Redesigning a nanobody against an ADF-H domain protein

The target was an ADF-H domain-containing protein from Pooideae: MANASSGAGVHDDCNLRFVELKSKRLHRFITYKLENQKEIVVENIGERTATYEDFVSKLPENDCRFAVYDFDFFTAEDVPKSRIFYIFWSPDTAKVRSKMLYASSNEKFKRMLDGIQVEMQATDPSEISIDEIKDRAR

The starting nanobody, numbered sequentially along its chain, was: QVKLEESGGGLVQAGGSLRLSCAASGSISSITITGWFRQAPGKEREFVADIASEDDDTYYADSVKGRFTIYRDNYKNTVYLQMNSLKPEDTAVYYCNAFDSSLSKNYWGQGTQVTVSS

Here is the predicted structure of the unmutated complex.
Amino acid sequence: MANASSGAGVHDDCNLRFVELKSKRLHRFITYKLENQKEIVVENIGERTATYEDFVSKLPENDCRFAVYDFDFFTAEDVPKSRIFYIFWSPDTAKVRSKMLYASSNEKFKRMLDGIQVEMQATDPSEISIDEIKDRAR
Amino acid sequence: QVKLEESGGGLVQAGGSLRLSCAASGSISSITITGWFRQAPGKEREFVADIASEDDDTYYADSVKGRFTIYRDNYKNTVYLQMNSLKPEDTAVYYCNAFDSSLSKNYWGQGTQVTVSS
């Protein structure tokens, strides 16, 4: 079965900033947006001091985004760990054409970001609560 | 599941016309956008046009505005792409696409080749 698998283009900065987050731990989060229906670009970069609430505040109520978040936590044995989350933010209140375009690009873009450990899709804020993140990190 | 059956591709001279058809069947009640993408060899897939189920609102890529027209026959559950004033750069495999907004899922046809000769 042959299906179209190519998504929008991806600006070189997308992977560059992701590698900085993953390998150099320079960023807490990155948001990405689809620009002009053609190309995924970096939108926001969160510093290591950013809180989860800071991150969520960057997700628009009425539009889609892709995002990565480097989540730090401690195991039951007090060992520090981290997990890199990939979040496809596709709220029910986004325009349908935006949801379609982001959905068509999601798999290609996610595959280009090597080292994602947890993948999530969210259609409303409760699906990305801090409790959901904690549950998925384990 | 949604099944998309495409037809209407072929070889045409520059300046000519073709009409592509995409018939949808299956669980189509939550399909909110139907449209077309295309992919030329060695290039990324690009959006061409779509039509919304709710109000027949249409949207076109800049490269095809004024030359292509998308429309729907709700009685047949079929979306058409009328392609006029075809250029060699329109040569591509054209894919029908249908989006289910409740599942956030795109469905794709198998593609139909359009070749525009100079």
């Amino acid at each position: 079965m042959a299906n179209a698998s190519s998504g929008a283009g991806v600006h070189d900065d997308c992977n560059l900033r992701f590698v900085e987050l993953k390998s150099k731990r320079l960023h807490r989060f990155i948001t990405y947006k689809l620009e002009n229906q053609k190309e995924i670009v970096v939108e926001n970069i969160g510093e290591r001091t950013a809180t989860y609430e800071d991150f969520v505040s960057k997700l628009p109520e009425n539009d889609c985004r892709f995002a990565v978040y480097d989540f730090d936590f401690f195991t039951a044995e007090d060992v520090p760990k981290s997990r890199i989350f990939y979040i496809f933010w596709s709220p029910d209140t986004a325009k349908v054409r935006s949801k379609m375009l982001y959905a068509s690009s999601n798999e290609k873009f996610k595959r280009m970001l090597d080292g994602i450990q947890v993948e999530m899709q969210a259609t409303d804020p409760s699906e990305i609560s801090i409790d959901e993140i904690k549950d998925r990190a384990r | 599941q949604v099944k998309l059956e495409e037809s209407g591709g072929g070889l045409v001279q520059a300046g000519g016309s073709l009409r592509l058809s995409c018939a949808a069947s299956g669980s189509i009640s939550s399909i909110t956008i139907t449209g077309w993408f295309r992919q030329a060899p060695g290039k990324e897939r690009e959006f061409v046009a779509d039509i919304a189920s709710e109000d027949d609102d249409t949207y076109y890529a800049d490269s095809v505005k004024g030359r292509f027209t998308i429309y729907r026959d709700n009685y047949k559950n079929t979306v058409y792409l009328q392609m006029n004033s075809l250029k060699p750069e329109d040569t591509a495999v054209y894919y029908c696409n249908a989006f289910d907004s409740s599942l956030s899922k795109n469905y794709w046809g198998q593609g139909t080749q359009v070749t525009v000769s100079s």

Every structure here, and every verdict on binding, came from a prediction rather than a measurement.

The first design made the change N106T in CDR3. The binder's Asn106 had hydrogen-bonded to the backbone of target Met100 and rested against target Ser104, both in a helix. The prediction was that N106T weakened binding. No reliable pose emerged, so the new contacts were unknown, but threonine may have been too short to reach that backbone.

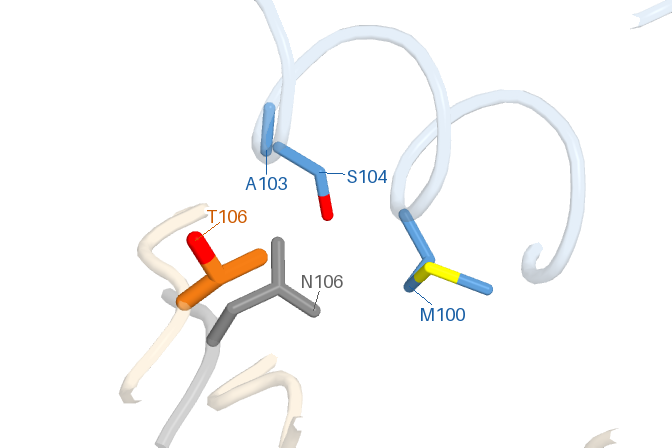
N106T beside target Met100, Ala103 and Ser104, with the old side chain in gray, the new one in orange and the target's residues in blue. In every panel, a dashed line is a polar contact in that particular model; only those that persist from model to model count as bonds in the text.

Next came S104I, also in CDR3. The binder's own Ser104 had only grazed target Ser90, Ala103 and Gln121. With S104I, predicted binding went up. The isoleucine packed against target Phe88, Ser90 and Gln121, probably covering a partly nonpolar surface that serine was too small to fill. This became the best design so far.

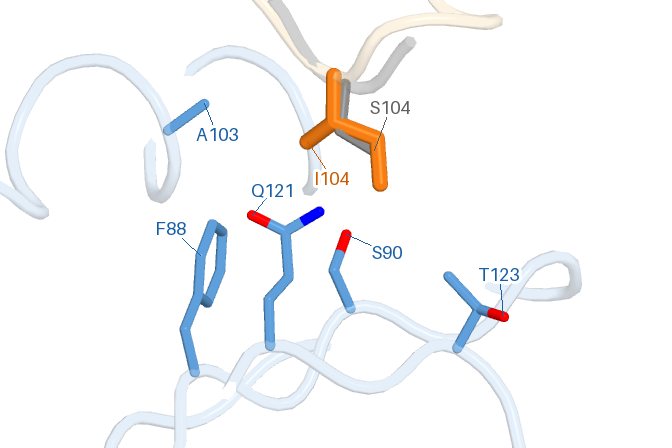
S104I with target Phe88, Ser90, Ala103, Gln121 and Thr123.

D50P + D57F replaced two CDR2 aspartates. Each had formed a salt bridge with target Arg97, and Asp50 had also packed against it. Following these changes, the modelled complex showed greatly impaired binding. It had no dependable pose. Removing the negative charge around the arginine was a likely cause, though proline could also have distorted the binder, and the two effects could not be separated.

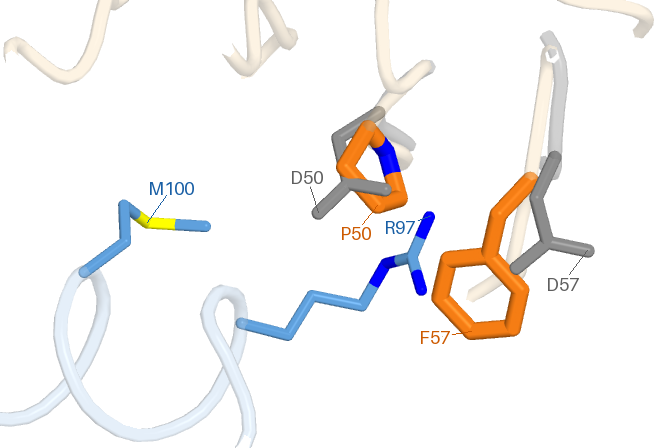
D50P + D57F, laid onto the earlier design's pose, with target Arg97 and Met100.

N106S returned to the binder's asparagine that bonded to the backbone of target Met100. This variant was predicted to bind less strongly than the best design so far. Serine only brushed target Met100, Ala103 and Ser104, although the binder's Phe99 gained contact with Ala103. As with threonine, a short hydroxyl side chain seemed a poor substitute for the longer amide.

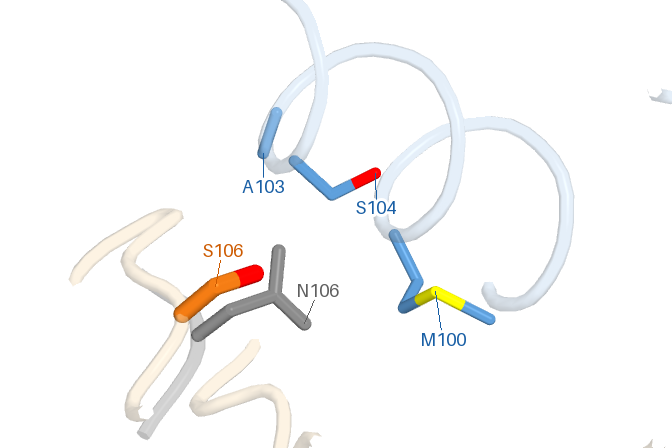
N106S with target Met100, Ala103 and Ser104.

T32I + I104G paired changes in CDR1 and CDR3. The binder's Thr32 had scarcely reached target Val96, while Ile104 had lain against target Phe88, Ser90 and Gln121. With both changes, the complex was expected to be far less stable. It could not be placed with confidence. Glycine removed a useful side chain and may have loosened the loop, but T32I could have shared the blame.

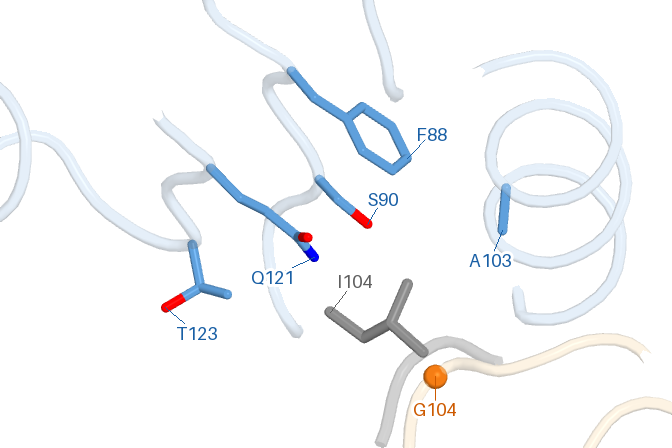
I104G with target Phe88, Ser90, Ala103, Gln121 and Thr123.

Then came Y59F + S101K. In CDR2, Tyr59 had hydrogen-bonded to target Gln37 and packed against Gln37 and Arg97; in CDR3, Ser101 had made no consistent contact. The prediction was that the pair strengthened binding. Phe59 kept the packing without the hydrogen bond, and Lys101 lay against target Val96 and Lys99. Lysine's long hydrocarbon stem may have added useful surface, though neither change was tested alone. Both joined Ile104 in the best design so far.

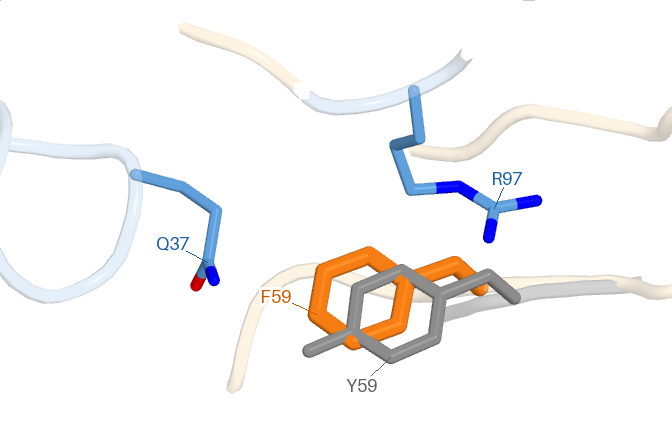
Y59F with target Gln37 and Arg97.

I33L altered a CDR1 side chain that sat against Val96, Arg97 and Met100 on the target helix. With I33L, computed binding rose. Leucine touched the same residues, so the contacts alone did not explain the gain. It has isoleucine's size but branches farther from the backbone, which perhaps suited the space better. The change was carried forward.

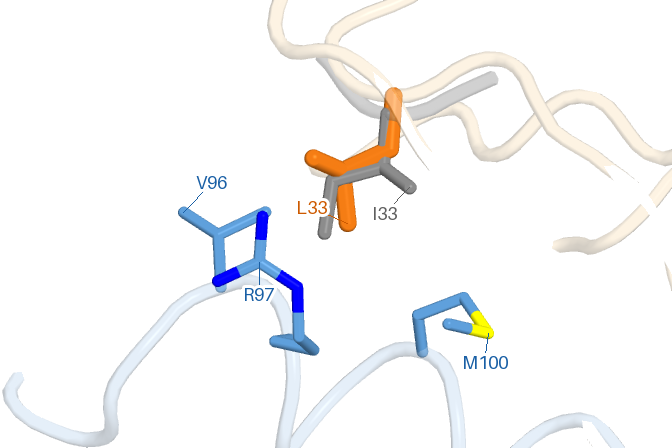
I33L with target Val96, Arg97 and Met100.

I104Q put an amide in place of the binder's isoleucine, whose steady partner was by now target Phe88, in a strand. Following I104Q, the modelled complex showed impaired binding. Glutamine made hydrogen bonds to target Ser90 and Lys99 but gave up the packing on Phe88. Such bonds compete with water, and they apparently did not repay the lost nonpolar fit.

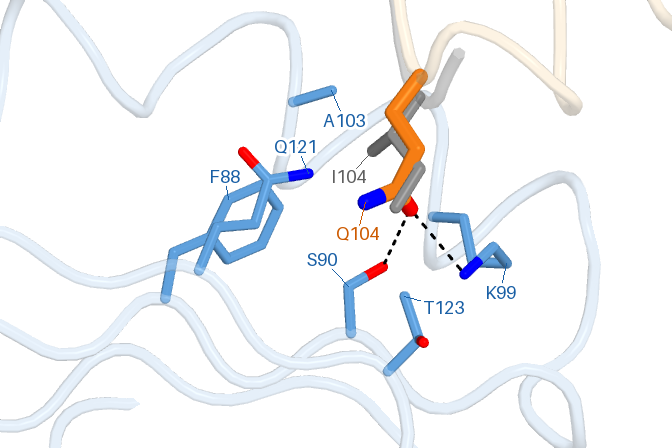
I104Q with target Phe88, Ser90, Lys99, Ala103, Gln121 and Thr123.

L33F brought a ring to where the binder's leucine met target Val96, Arg97 and Met100. The variant was predicted to bind far less strongly than the best design so far. Phenylalanine kept Val96 and Arg97 but lost Met100. The binder also lost Asp50's packing on Arg97, Asp57's salt bridge to it, and Phe59's contact with target Gln37. The ring was probably too bulky, displacing its CDR2 neighbors.

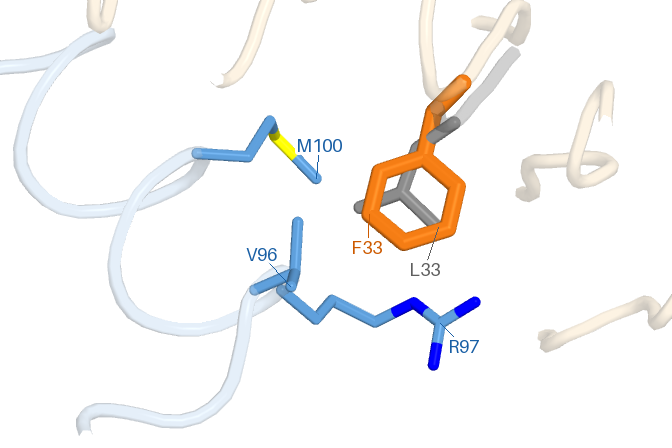
L33F with target Val96, Arg97 and Met100.

N106Y exchanged the binder's asparagine, with its bond to the backbone of target Met100 and its contact with target Ser104, for tyrosine. The resulting complex was expected to be much less stable. No trustworthy pose was found. A large ring so close to the helix may have crowded it while also giving up the amide's hydrogen bond.

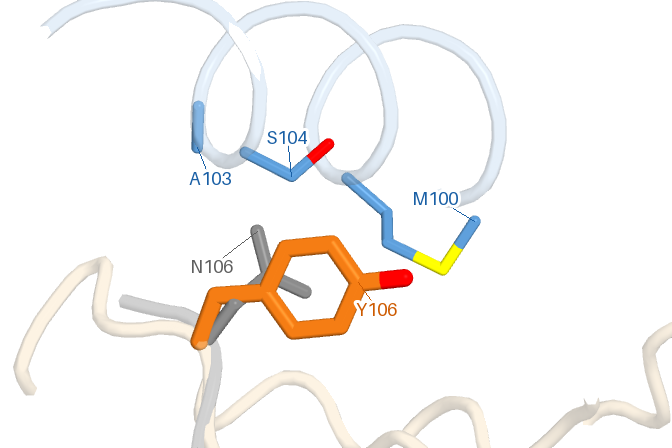
N106Y with target Met100, Ala103 and Ser104.

I104Y again replaced the binder's isoleucine beside target Phe88. The prediction was that it weakened binding. Tyrosine hydrogen-bonded to target Ser90, including its backbone, and packed against Ser90 and Lys99, while the binder's Phe47 picked up target Gln37. Yet the Phe88 contact was gone, suggesting once more that added polar bonds could not replace isoleucine's fit.

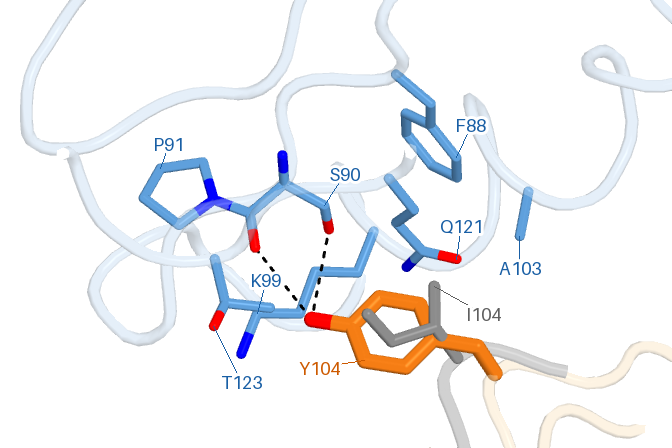
I104Y with target Phe88, Ser90, Pro91, Lys99, Ala103, Gln121 and Thr123.

L103Q changed a CDR3 leucine that had only a glancing contact with target Gln121. With L103Q, predicted binding stayed about where it was. Glutamine hardly reached Gln121 either, so this position probably lay too far out for its chemistry to matter much. The best design so far kept its leucine.

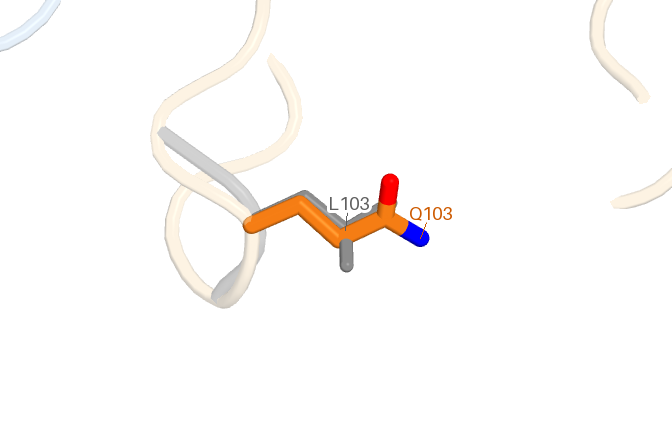
L103Q, with no target residue near enough to be drawn.

K101N + N106I changed two CDR3 residues. Lys101 had packed against target Val96 and Lys99, and Asn106 had bonded to the backbone of target Met100 and touched target Ser104. Following these changes, the modelled complex showed impaired binding. Asn101 kept Val96 and hydrogen-bonded to Lys99, while Ile106 packed against target Met100, Ala103 and Ser104. The binder's Phe37 and Phe99 also gained contact with that helix. Losing the backbone bond would fit the other results at 106, but K101N may have contributed too.

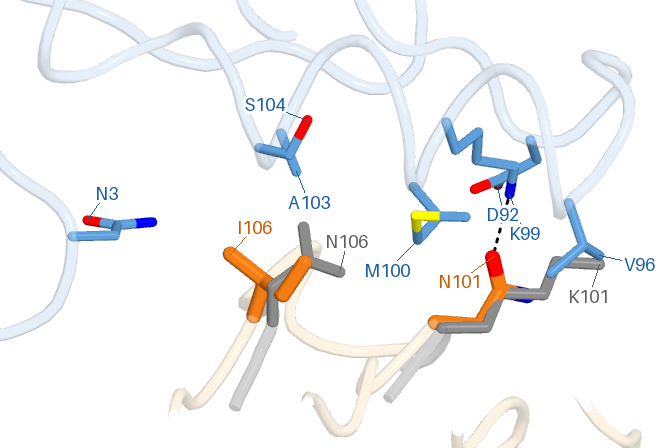
K101N + N106I with target Val96, Lys99, Met100, Ala103 and Ser104 among the residues drawn.

L33Y placed tyrosine where the binder's leucine lay against target Val96, Arg97 and Met100. This variant was predicted to bind much more weakly than the best design so far. Like phenylalanine, tyrosine lost Met100. The binder's Phe59 also came away from target Gln37, and Lys101 from target Lys99. Both rings thus seemed too large for a space that suited leucine.

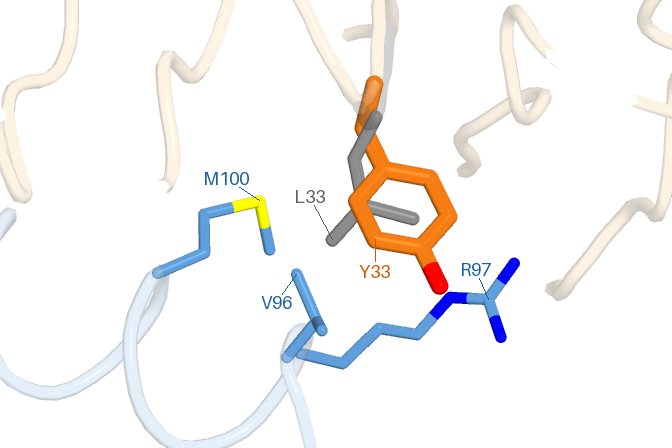
L33Y with target Val96, Arg97 and Met100.

F99Y added a hydroxyl to a CDR3 ring that packed against target Val96, Lys99 and Met100. With this change, the complex was expected to be less stable. Tyrosine kept those partners, and the only contact lost was between the binder's framework Glu44 and target Gly9. That offered little explanation, although burying a hydroxyl without a partner may have carried a cost.

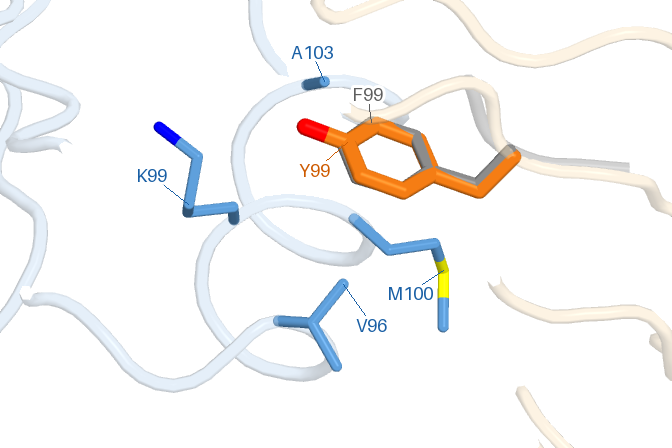
F99Y with target Val96, Lys99, Met100 and Ala103.

D50W replaced the binder's Asp50, which had packed against target Arg97 and formed a salt bridge with it. The prediction was that D50W greatly weakened binding. The variant had no reliable pose. This time Asp57 was left in place, so a change at 50 alone was enough, though the cause could have been the lost charge, tryptophan's bulk or both.

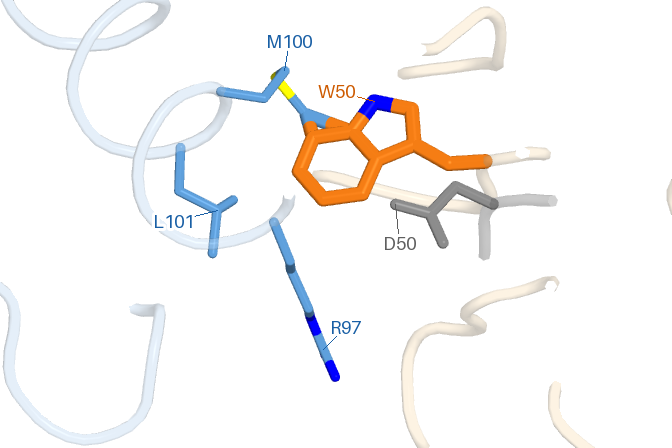
D50W with target Arg97, Met100 and Leu101.

I104H put histidine in place of the binder's isoleucine against target Phe88. With I104H, computed binding went down. Histidine packed against target Phe88 and Gln121 and hydrogen-bonded to Ser90, Lys99 and Gln121, but the binder's Asp57 lost its salt bridge to target Arg97. Touching Phe88 was evidently not sufficient. The polar ring may have been costly to bury, or may have shifted the binder.

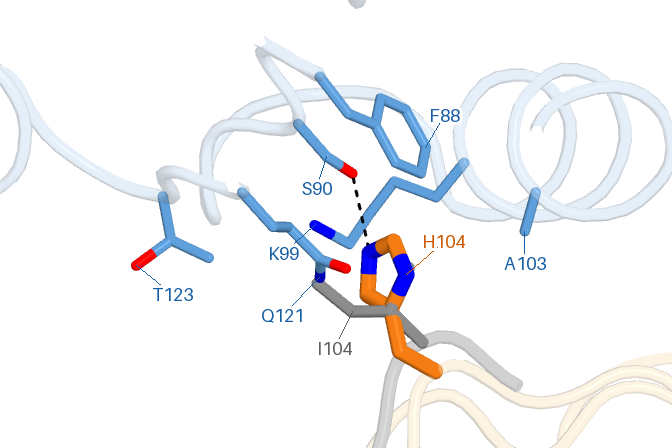
I104H with target Phe88, Ser90, Lys99, Ala103, Gln121 and Thr123.

The best design overall carried I33L + Y59F + S101K + S104I. It had a confidently modelled interface and was predicted to bind far better than the starting nanobody.

Its sequence was: QVKLEESGGGLVQAGGSLRLSCAASGSISSITLTGWFRQAPGKEREFVADIASEDDDTFYADSVKGRFTIYRDNYKNTVYLQMNSLKPEDTAVYYCNAFDKSLIKNYWGQGTQVTVSS

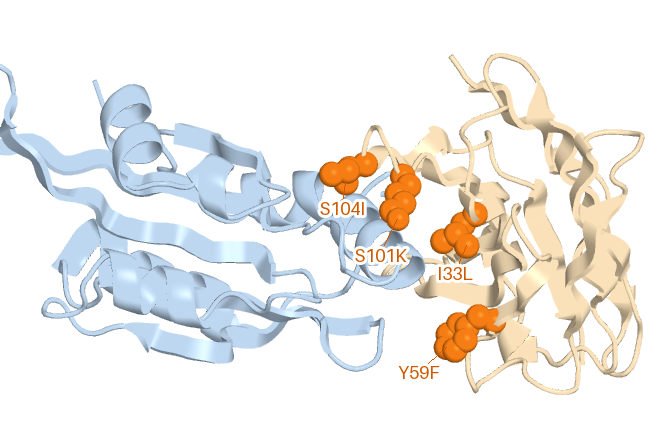
The whole final complex, with the target in pale blue, the binder in pale orange and the side chains that differ from the start as orange spheres.

So what did this target want from a binder? The predictions favored close nonpolar packing along its helix, around Val96 and Met100, with leucine at binder position 33 and phenylalanine at 99. They favored keeping Asp50 and Asp57 against target Arg97, with the clearer evidence for Asp50, and asparagine at 106, where it could reach the backbone of Met100. At 104, beside target Phe88, isoleucine did best. Phe59 and Lys101 were favored as a pair, while position 103 tolerated glutamine.

The binder's framework contributed as well, although these residues were never varied. Phe37 and Phe47 covered target Met100 and Leu101, Glu44 formed a salt bridge with target Lys108, Arg45 lay against target Ser6, and Trp108 against target Ser104.

The predictions argued against aromatic rings at binder position 33, a hydroxyl on the ring at 99, a bulky uncharged residue at 50, and every replacement tried at 106. They also argued against polar side chains at 104, where even new hydrogen bonds did not make up for the fit of a compact nonpolar residue.